The target is acylphosphatase from Cyanophyceae.

Target sequence: MVPSNSSTSSSAICQHAIISGRVQGVGYRYTTQEQATRLGLVGWVRNLPDGQVEAMVEGDRTQVQKLVDWLDSGPPAARVESVVIEEQSLQNFERFEIRRS

Starting nanobody, numbered sequentially along the chain: QVQLVESGGGLVQAGGSLRLSCAASGRTISDYRMAWFRQAPGKEREFVAAVLRGGSTYYADSVKGRFTISRDNAKNTVFLQMNSLKPEDTAVYYCAAKTRAGDFSLPENYDYWGQGTQVTVSS

Computed backbone of the complex, before any changes:
């Protein structure tokens, strides 16, 4: 039996992610938005001054987990060294946006 | 190719703890998403826990709060600390590895598997 997904809890969740590594200047934010939108997720992604990428990802638990699995690799030019996740209360974002910093 | 060997299984009383190890060879695990699955007699193989390359961890609802997955890339080893064990946790436990993104809870997305270690929890 595959334990995934067709029995998802259907609860929406929100996760805060800090991504470290060679993750700026490599298309990370654009491709994250593309992936999140494709998965029906809302939230945002931005570059931090210290070279990290920060994201808030909200939506169906299974779809959030798929996005986080993707964030672990990122686009081809990225070199992800760590992804730190914290659970957050639902923020009720309306879309997935790139935020400028 | 990476080879995976599980150890640390055994017989334990309900409420007890075990620590499973998954030793990898052939390749470093630093590029792999790693997971534990389990299969009880007469049941399908089910997801237990995953640790991604960047350190994020995920757990099946049935084990959350009791089990902890971790990786030690320097020792090329993945661990599963199992606390507060229940008879329902009785199963063969398998270590698995994959490189590509995908649904980490699906066994078919994993390319490499160990042969398993038996965990038996008596009441």
């Amino acid at each position: 039996m595959v334990p995934s997904n067709s029995s998802t809890s259907s609860s929406a969740i929100c996760q805060h992610a800090i991504i470290s590594g060679r993750v700026q200047g490599v298309g990370y934010r654009y491709t994250t938005q593309e992936q999140a939108t494709r998965l029906g997720l809302v939230g945002w992604v931005r570059n931090l001054p210290d070279g990290q990428v920060e994201a808030m990802v909200e939506g169906d638990r299974t779809q959030v987990q798929k996005l986080v699995d993707w964030l672990d690799s990122g686009p081809p030019a990225a070199r992800v060294e760590s992804v730190v996740i914290e659970e957050q209360s639902l923020q009720n974002f309306e879309r997935f946006e790139i935020r400028r910093s | 190719q990476v080879q995976l060997v599980e150890s640390g299984g055994g017989l334990v009383q309900a409420g007890g703890s075990l620590r499973l190890s998954c030793a990898a060879s052939g390749r470093t695990i630093s590029d792999y998403r790693m997971a534990w699955f389990r299969q009880a007699p007469g049941k399908e193989r089910e997801f237990v826990a995953a640790v991604l390359r960047g350190g994020s961890t995920y757990y099946a609802d049935s084990v959350k709060g009791r089990f902890t997955i971790s990786r030690d890339n320097a020792k090329n080893t993945v661990f599963l600390q199992m606390n507060s064990l229940k008879p329902e946790d009785t199963a063969v436990y398998y270590c698995a590895a994959k490189t590509r993104a995908g649904d980490f809870s699906l066994p078919e997305n994993y390319d490499y598997w160990g042969q398993g270690t038996q965990v038996t929890v008596s009441s």

Every structure here is a prediction, and each effect on binding was computed from the modelled interface rather than measured.

## Trial 1

With K98->Y in CDR3, computed binding went down sharply from that of the starting design, which remained the baseline. The lysine had formed a salt bridge with D69 on a target helix, and the mutant could not be placed on the target with confidence. Tyrosine has no positive charge to offer the aspartate, which probably explains the loss.

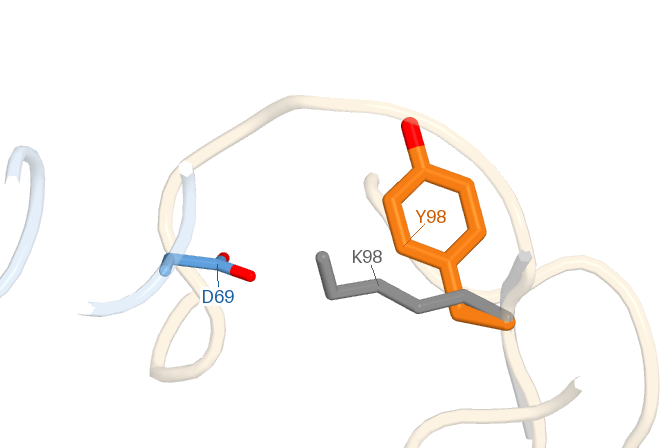
K98->Y overlaid on the earlier pose near target D69, with the old side chain gray, the new one orange and target residues blue. Here and below, any dashes link polar atoms that lie close in one sampled model; a bond that most other predictions lack is treated as absent in the text.

## Trial 2

Three CDR3 mutations, A101->N + D103->Y + E108->I, also sent computed binding far down. Binder A101 had rested against target W70 and binder D103 against target K66, while binder E108 had no consistent contact. No reliable pose emerged. Losing a small nonpolar group beside the tryptophan or an acid beside the lysine could have hurt, but the effects cannot be separated.

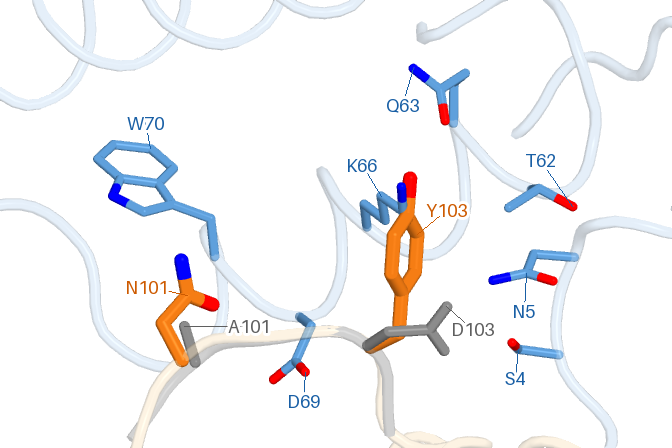
D103->Y and A101->N overlaid on the earlier pose near target K66, D69 and W70.

## Trial 3

Computed binding went down with S56->T in CDR2, so the serine stayed. Threonine kept the hydrogen bond to the backbone of target V83 and added packing against target V68. Elsewhere, the salt bridge between binder framework D61 and target R61 disappeared. The local contacts looked no poorer, and they do not explain the decline.

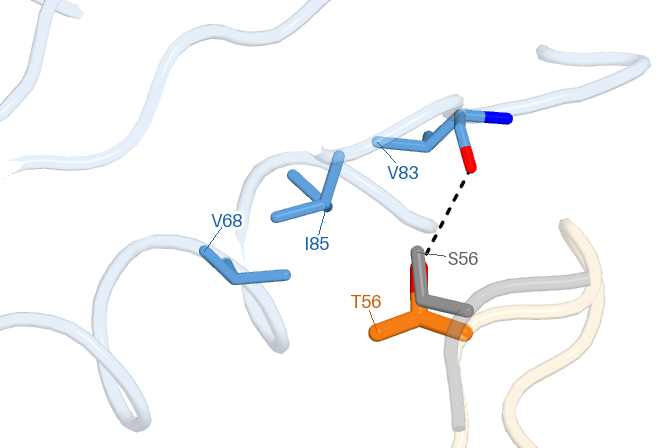
S56->T beside target V68, V83 and I85.

## Trial 4

At the same position, S56->R took computed binding down steeply. The serine's hydrogen bond to target V83 gave way to an uncertain pose. The target's V68, V83 and I85 make this neighborhood largely hydrophobic, so a charged guanidinium group may have found nothing to compensate it for shedding water.

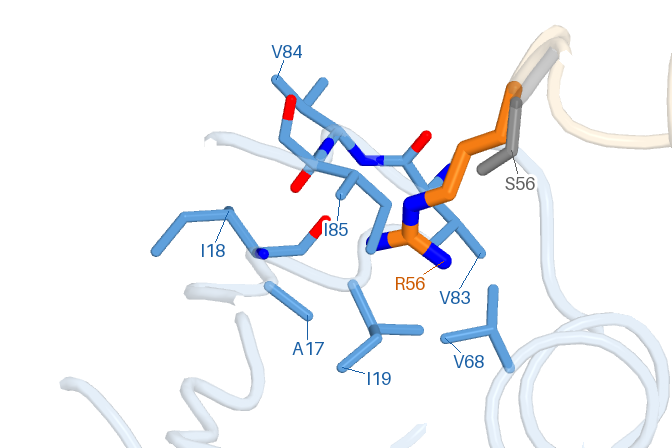
S56->R overlaid on the earlier pose near target V68, V83, V84 and I85.

## Trial 5

S105->G in CDR3 left computed binding essentially unchanged and was not kept. Neither serine nor glycine made a lasting contact with the target, so the serine side chain seems to have contributed little.

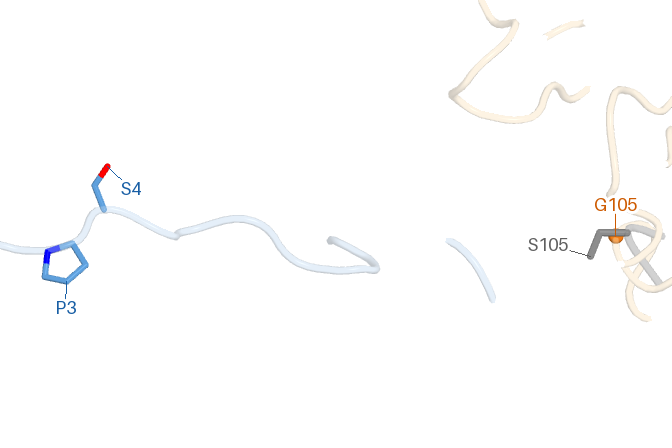
S105->G with target P3 and S4.

## Trial 6

The CDR3 pair A101->H + D103->S brought a large drop in computed binding. The original residues had packed against target W70 and K66, respectively, and the mutant had no dependable pose. As in trial 2, the alanine was enlarged and the acid removed together, leaving it unclear which mattered more.

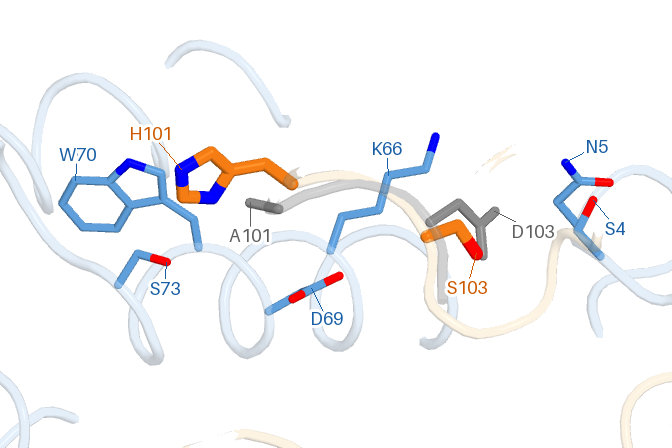
A101->H and D103->S overlaid on the earlier pose near target K66, D69 and W70.

## Trial 7

When CDR2 received L52->R, computed binding went a long way down. The leucine had lain against V68 and D72 on the target helix, and with arginine the complex could not be modelled confidently. A nearby aspartate might seem to invite a positive charge, but binder R33 already paired with target D72. The position probably needed leucine's compact, nonpolar packing more.

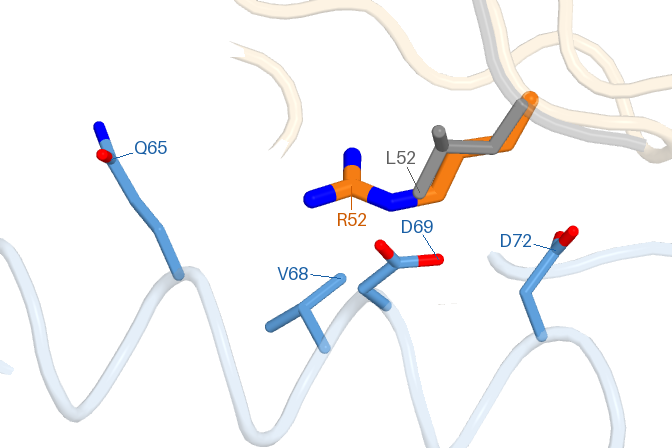
L52->R overlaid on the earlier pose near target V68, D69 and D72.

## Trial 8

G54->A + K98->N + F104->N, spanning CDR2 and CDR3, drove computed binding down heavily. The glycine's backbone had hydrogen-bonded to target D72 and to the backbone of target V83. The lysine had paired with target D69, and the phenylalanine had packed on target Q65 and D69. No trustworthy pose remained. Removing the charge at binder position 98 is a plausible cause, given trial 1, but no mutation was isolated.

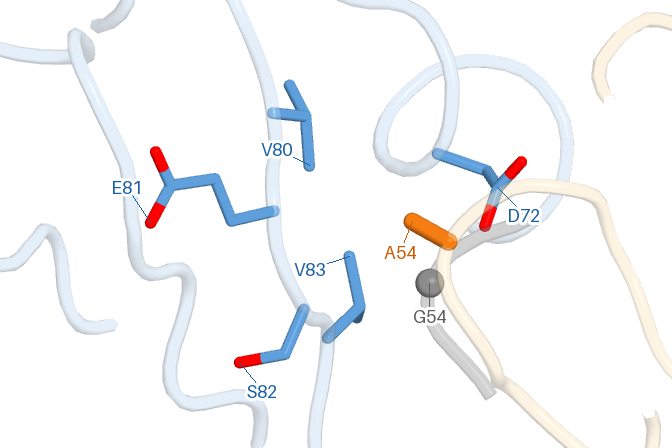
G54->A beside target D72, S82 and V83.

## Trial 9

Computed binding went down markedly with G54->H in CDR2 and L106->K + P107->L in CDR3. Of the three original residues, only the glycine had steady target contacts, through its backbone to D72 and V83. The mutant's placement was uncertain. Histidine may have crowded the spot where the target's helix and strand meet, or losing the proline may have loosened CDR3.

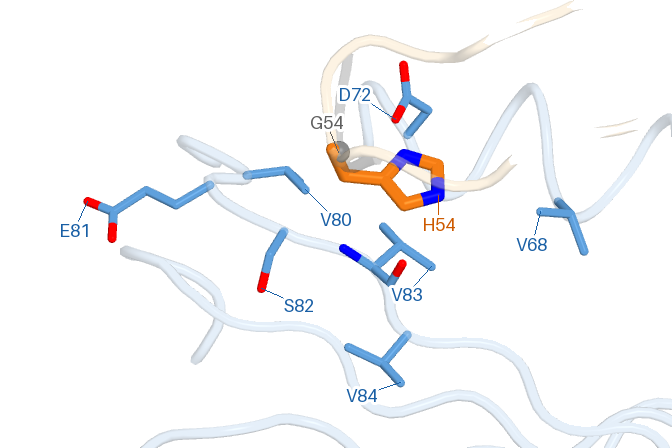
G54->H overlaid on the earlier pose near target D72, S82 and V83.

## Trial 10

With K98->R in CDR3, computed binding went up, and this design became the baseline. Arginine preserved the salt bridge to target D69, and its broad guanidinium group may meet the carboxylate with better geometry. Three other contacts were lost: binder Y58 with target V68, binder F104 with target D69, and binder D61 with target R61. The framework salt bridge was thus apparently dispensable, though the contacts alone do not account for the gain.

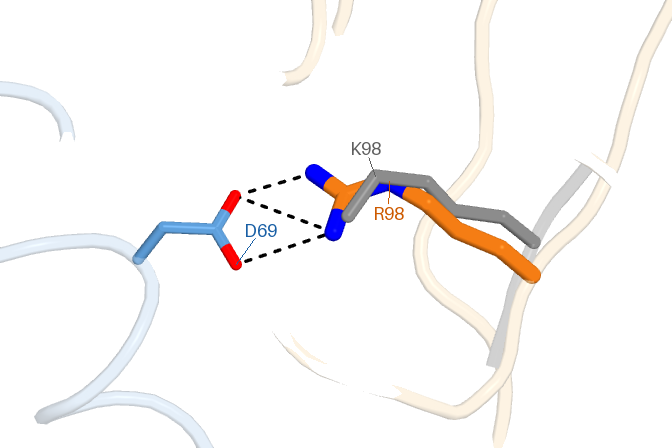
K98->R beside target D69.

## Trial 11

R53->N + Y58->S in CDR2, together with A101->V in CDR3, pulled computed binding far below the new baseline. Binder R53 had packed on target D72 and hydrogen-bonded to it and to the backbone of target V80. Binder Y58 had packed on target Q65, while binder A101 only grazed target D69 and W70. The mutant lacked a credible pose. Shortening two contacting side chains at once may have removed too much of the CDR2 surface.

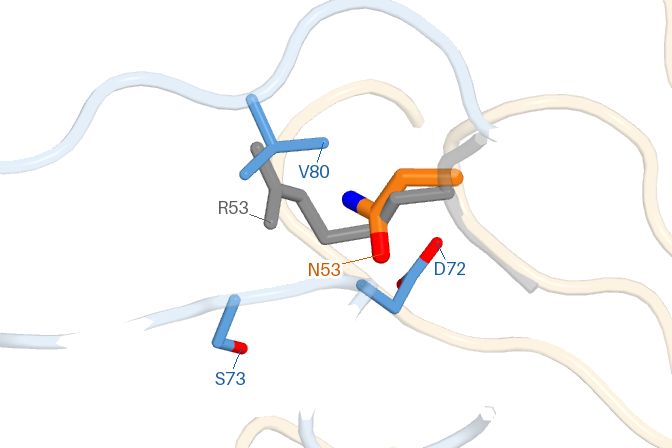
R53->N overlaid on the earlier pose near target D72, S73 and V80.

## Trial 12

Y58->F in CDR2 and G102->S in CDR3 moved computed binding up, and both were carried forward. The tyrosine had packed only on target Q65, whereas phenylalanine also reached target V68, a natural partner for a nonpolar ring. The glycine's backbone hydrogen bond to target D69 dwindled to a glancing contact from serine.

Nearby, binder R53 gained a salt bridge with target D72 and lost its bond to the target V80 backbone, and binder L52 stopped packing on target V68. Either mutation, or the pair, could have produced the improvement.

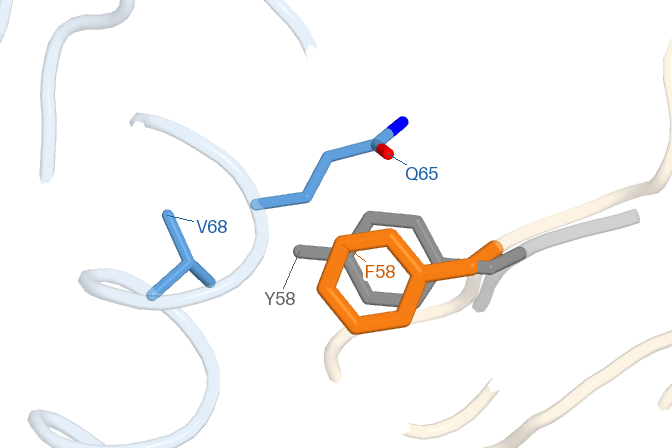
Y58->F beside target Q65 and V68.

## Trial 13

For F58->Y + T99->P + S102->D, computed binding went down by a wide margin. Binder F58 in CDR2 had covered target Q65 and V68, while in CDR3, T99 and S102 had only brushed target S73 and D69, respectively. No pose could be assigned with confidence. Tyrosine had been tolerated in earlier baselines, so suspicion falls more on the proline constraining the loop or the new aspartate repelling target D69.

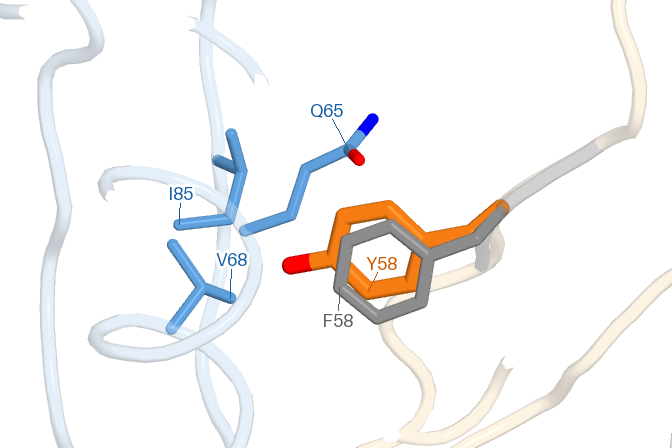
F58->Y overlaid on the earlier pose near target Q65, V68 and I85.

## Trial 14

Combining S56->W in CDR2 with S105->R in CDR3 sent computed binding sharply down, and the trial 12 design remained the baseline. Binder S56 had hydrogen-bonded to the target V83 backbone, and binder S105 had no regular partner. Both replacements added considerable bulk, but the modelled complex was too uncertain to show what either did.

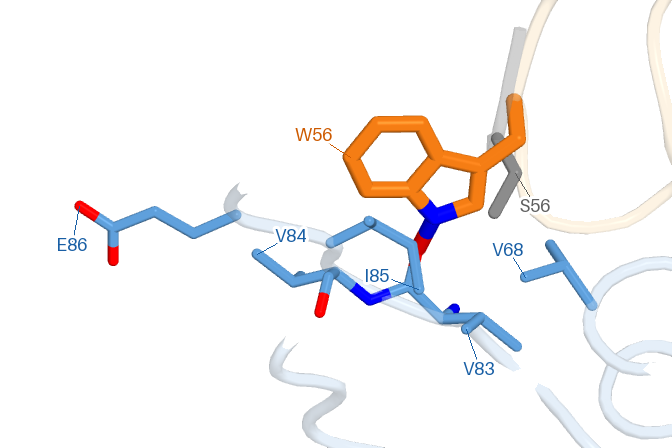
S56->W beside target V68, V83, V84 and I85.

## Trial 15

A large fall in computed binding followed R33->Y + R98->K + F104->S, in CDR1 and CDR3. Binder R33 had formed salt bridges with target D69 and D72, plus hydrogen bonds to target S73 and the D69 backbone. Binder R98 had also paired with target D69, and binder F104 had packed on target Q65. The mutant found no convincing pose. Since lysine had served earlier, losing the R33 network or the phenylalanine ring is the likelier cause.

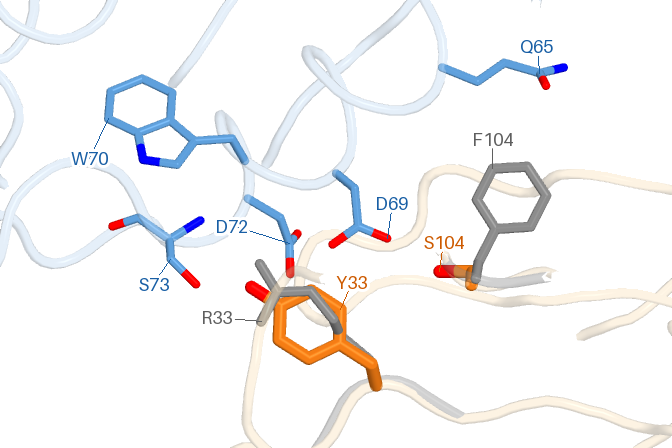
R33->Y and F104->S overlaid on the earlier pose near target Q65, D69, D72 and S73.

## Trial 16

R53->Y in CDR2 with F104->L in CDR3 likewise took computed binding far down. The arginine had engaged target D72 through packing, hydrogen bonds and a salt bridge, and the phenylalanine had leaned on target Q65. The new pose was unreliable. Tyrosine cannot supply the charge and leucine lacks the flat ring, so either loss may have counted.

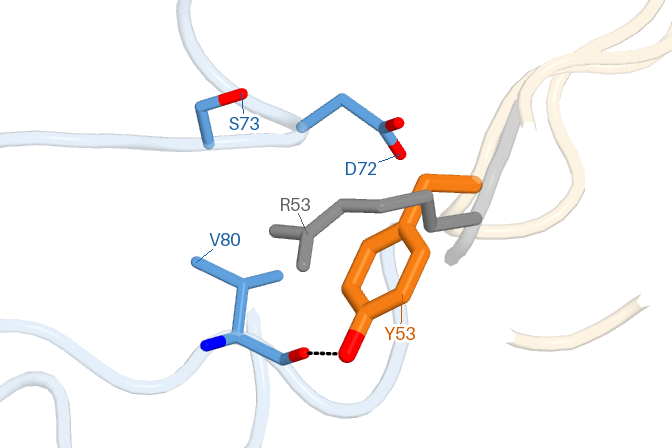
R53->Y beside target D72, S73 and V80.

## Trial 17

Computed binding went up with G54->A + S56->W + S105->R, and all three were kept. In CDR2, alanine retained the backbone hydrogen bond to target D72, lost the one to target V83 and packed on target S82. Tryptophan traded the serine's bond to the V83 backbone for packing against target V68, V84 and I85. In CDR3, arginine hydrogen-bonded to target Q65 from a previously idle position.

This design differed from trial 14 only by G54->A, so the alanine made the difference in that setting. Perhaps its methyl group reseated CDR2 along the target strand, letting the indole settle onto the hydrophobic patch. Alanine was never tested alone, so its value without the other two is unknown.

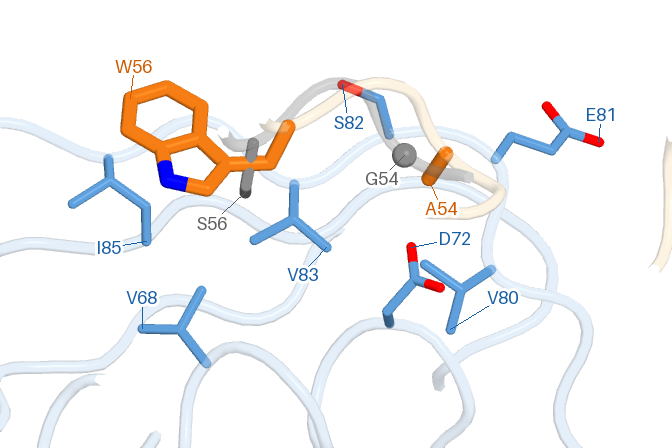
G54->A and S56->W beside target V68, D72, S82, V83 and I85.

## The final design

The trial 17 design was the best overall, with a confidently modelled interface and computed binding far above the start. It carried G54->A + S56->W + Y58->F + K98->R + G102->S + S105->R.

Final sequence: QVQLVESGGGLVQAGGSLRLSCAASGRTISDYRMAWFRQAPGKEREFVAAVLRAGWTFYADSVKGRFTISRDNAKNTVFLQMNSLKPEDTAVYYCAARTRASDFRLPENYDYWGQGTQVTVSS

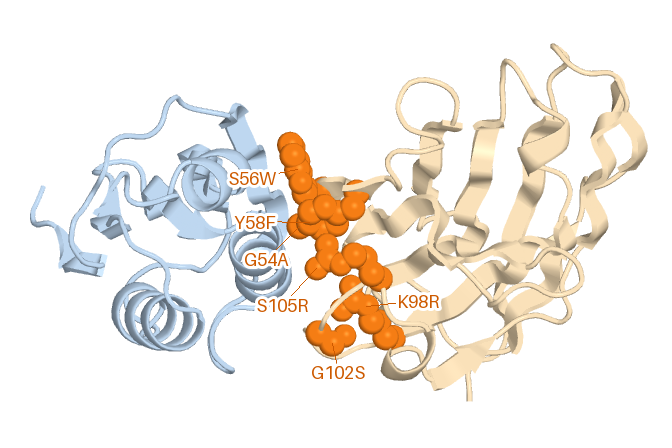
The final complex, with the target pale blue, the binder pale orange and side chains that differ from the start as orange spheres.

## What the target wants

The predictions favor positive charge facing D69 and D72 on the target helix. Binder R33 spanned both, R53 engaged D72, and R98 paired with D69. Position 98 gave the cleanest evidence, with arginine ahead of lysine and tyrosine far behind. At the edge of the final interface, binder D31 paired with target R79, which also lay close to the like-charged binder R53.

Around target V68 and the neighboring strand, the predictions favor nonpolar side chains: W56 on the hydrophobic patch, F58 across Q65 and V68, and L52 against the helix. The tryptophan paid off only in the company of A54. In the binder's CDR3, the favored design kept a small A101 at target W70 and an acidic D103 at target K66, with aromatic F104 and hydrogen-bonding R105 at target Q65, although these preferences rest on combined mutations.

The predictions argue against arginine at binder positions 52 and 56, against removing the charges that face the two aspartates, and, more tentatively, against adding an acid near target D69. They also suggest judging CDR2 mutations together, since one methyl group decided whether a pair of bulky side chains was accommodated.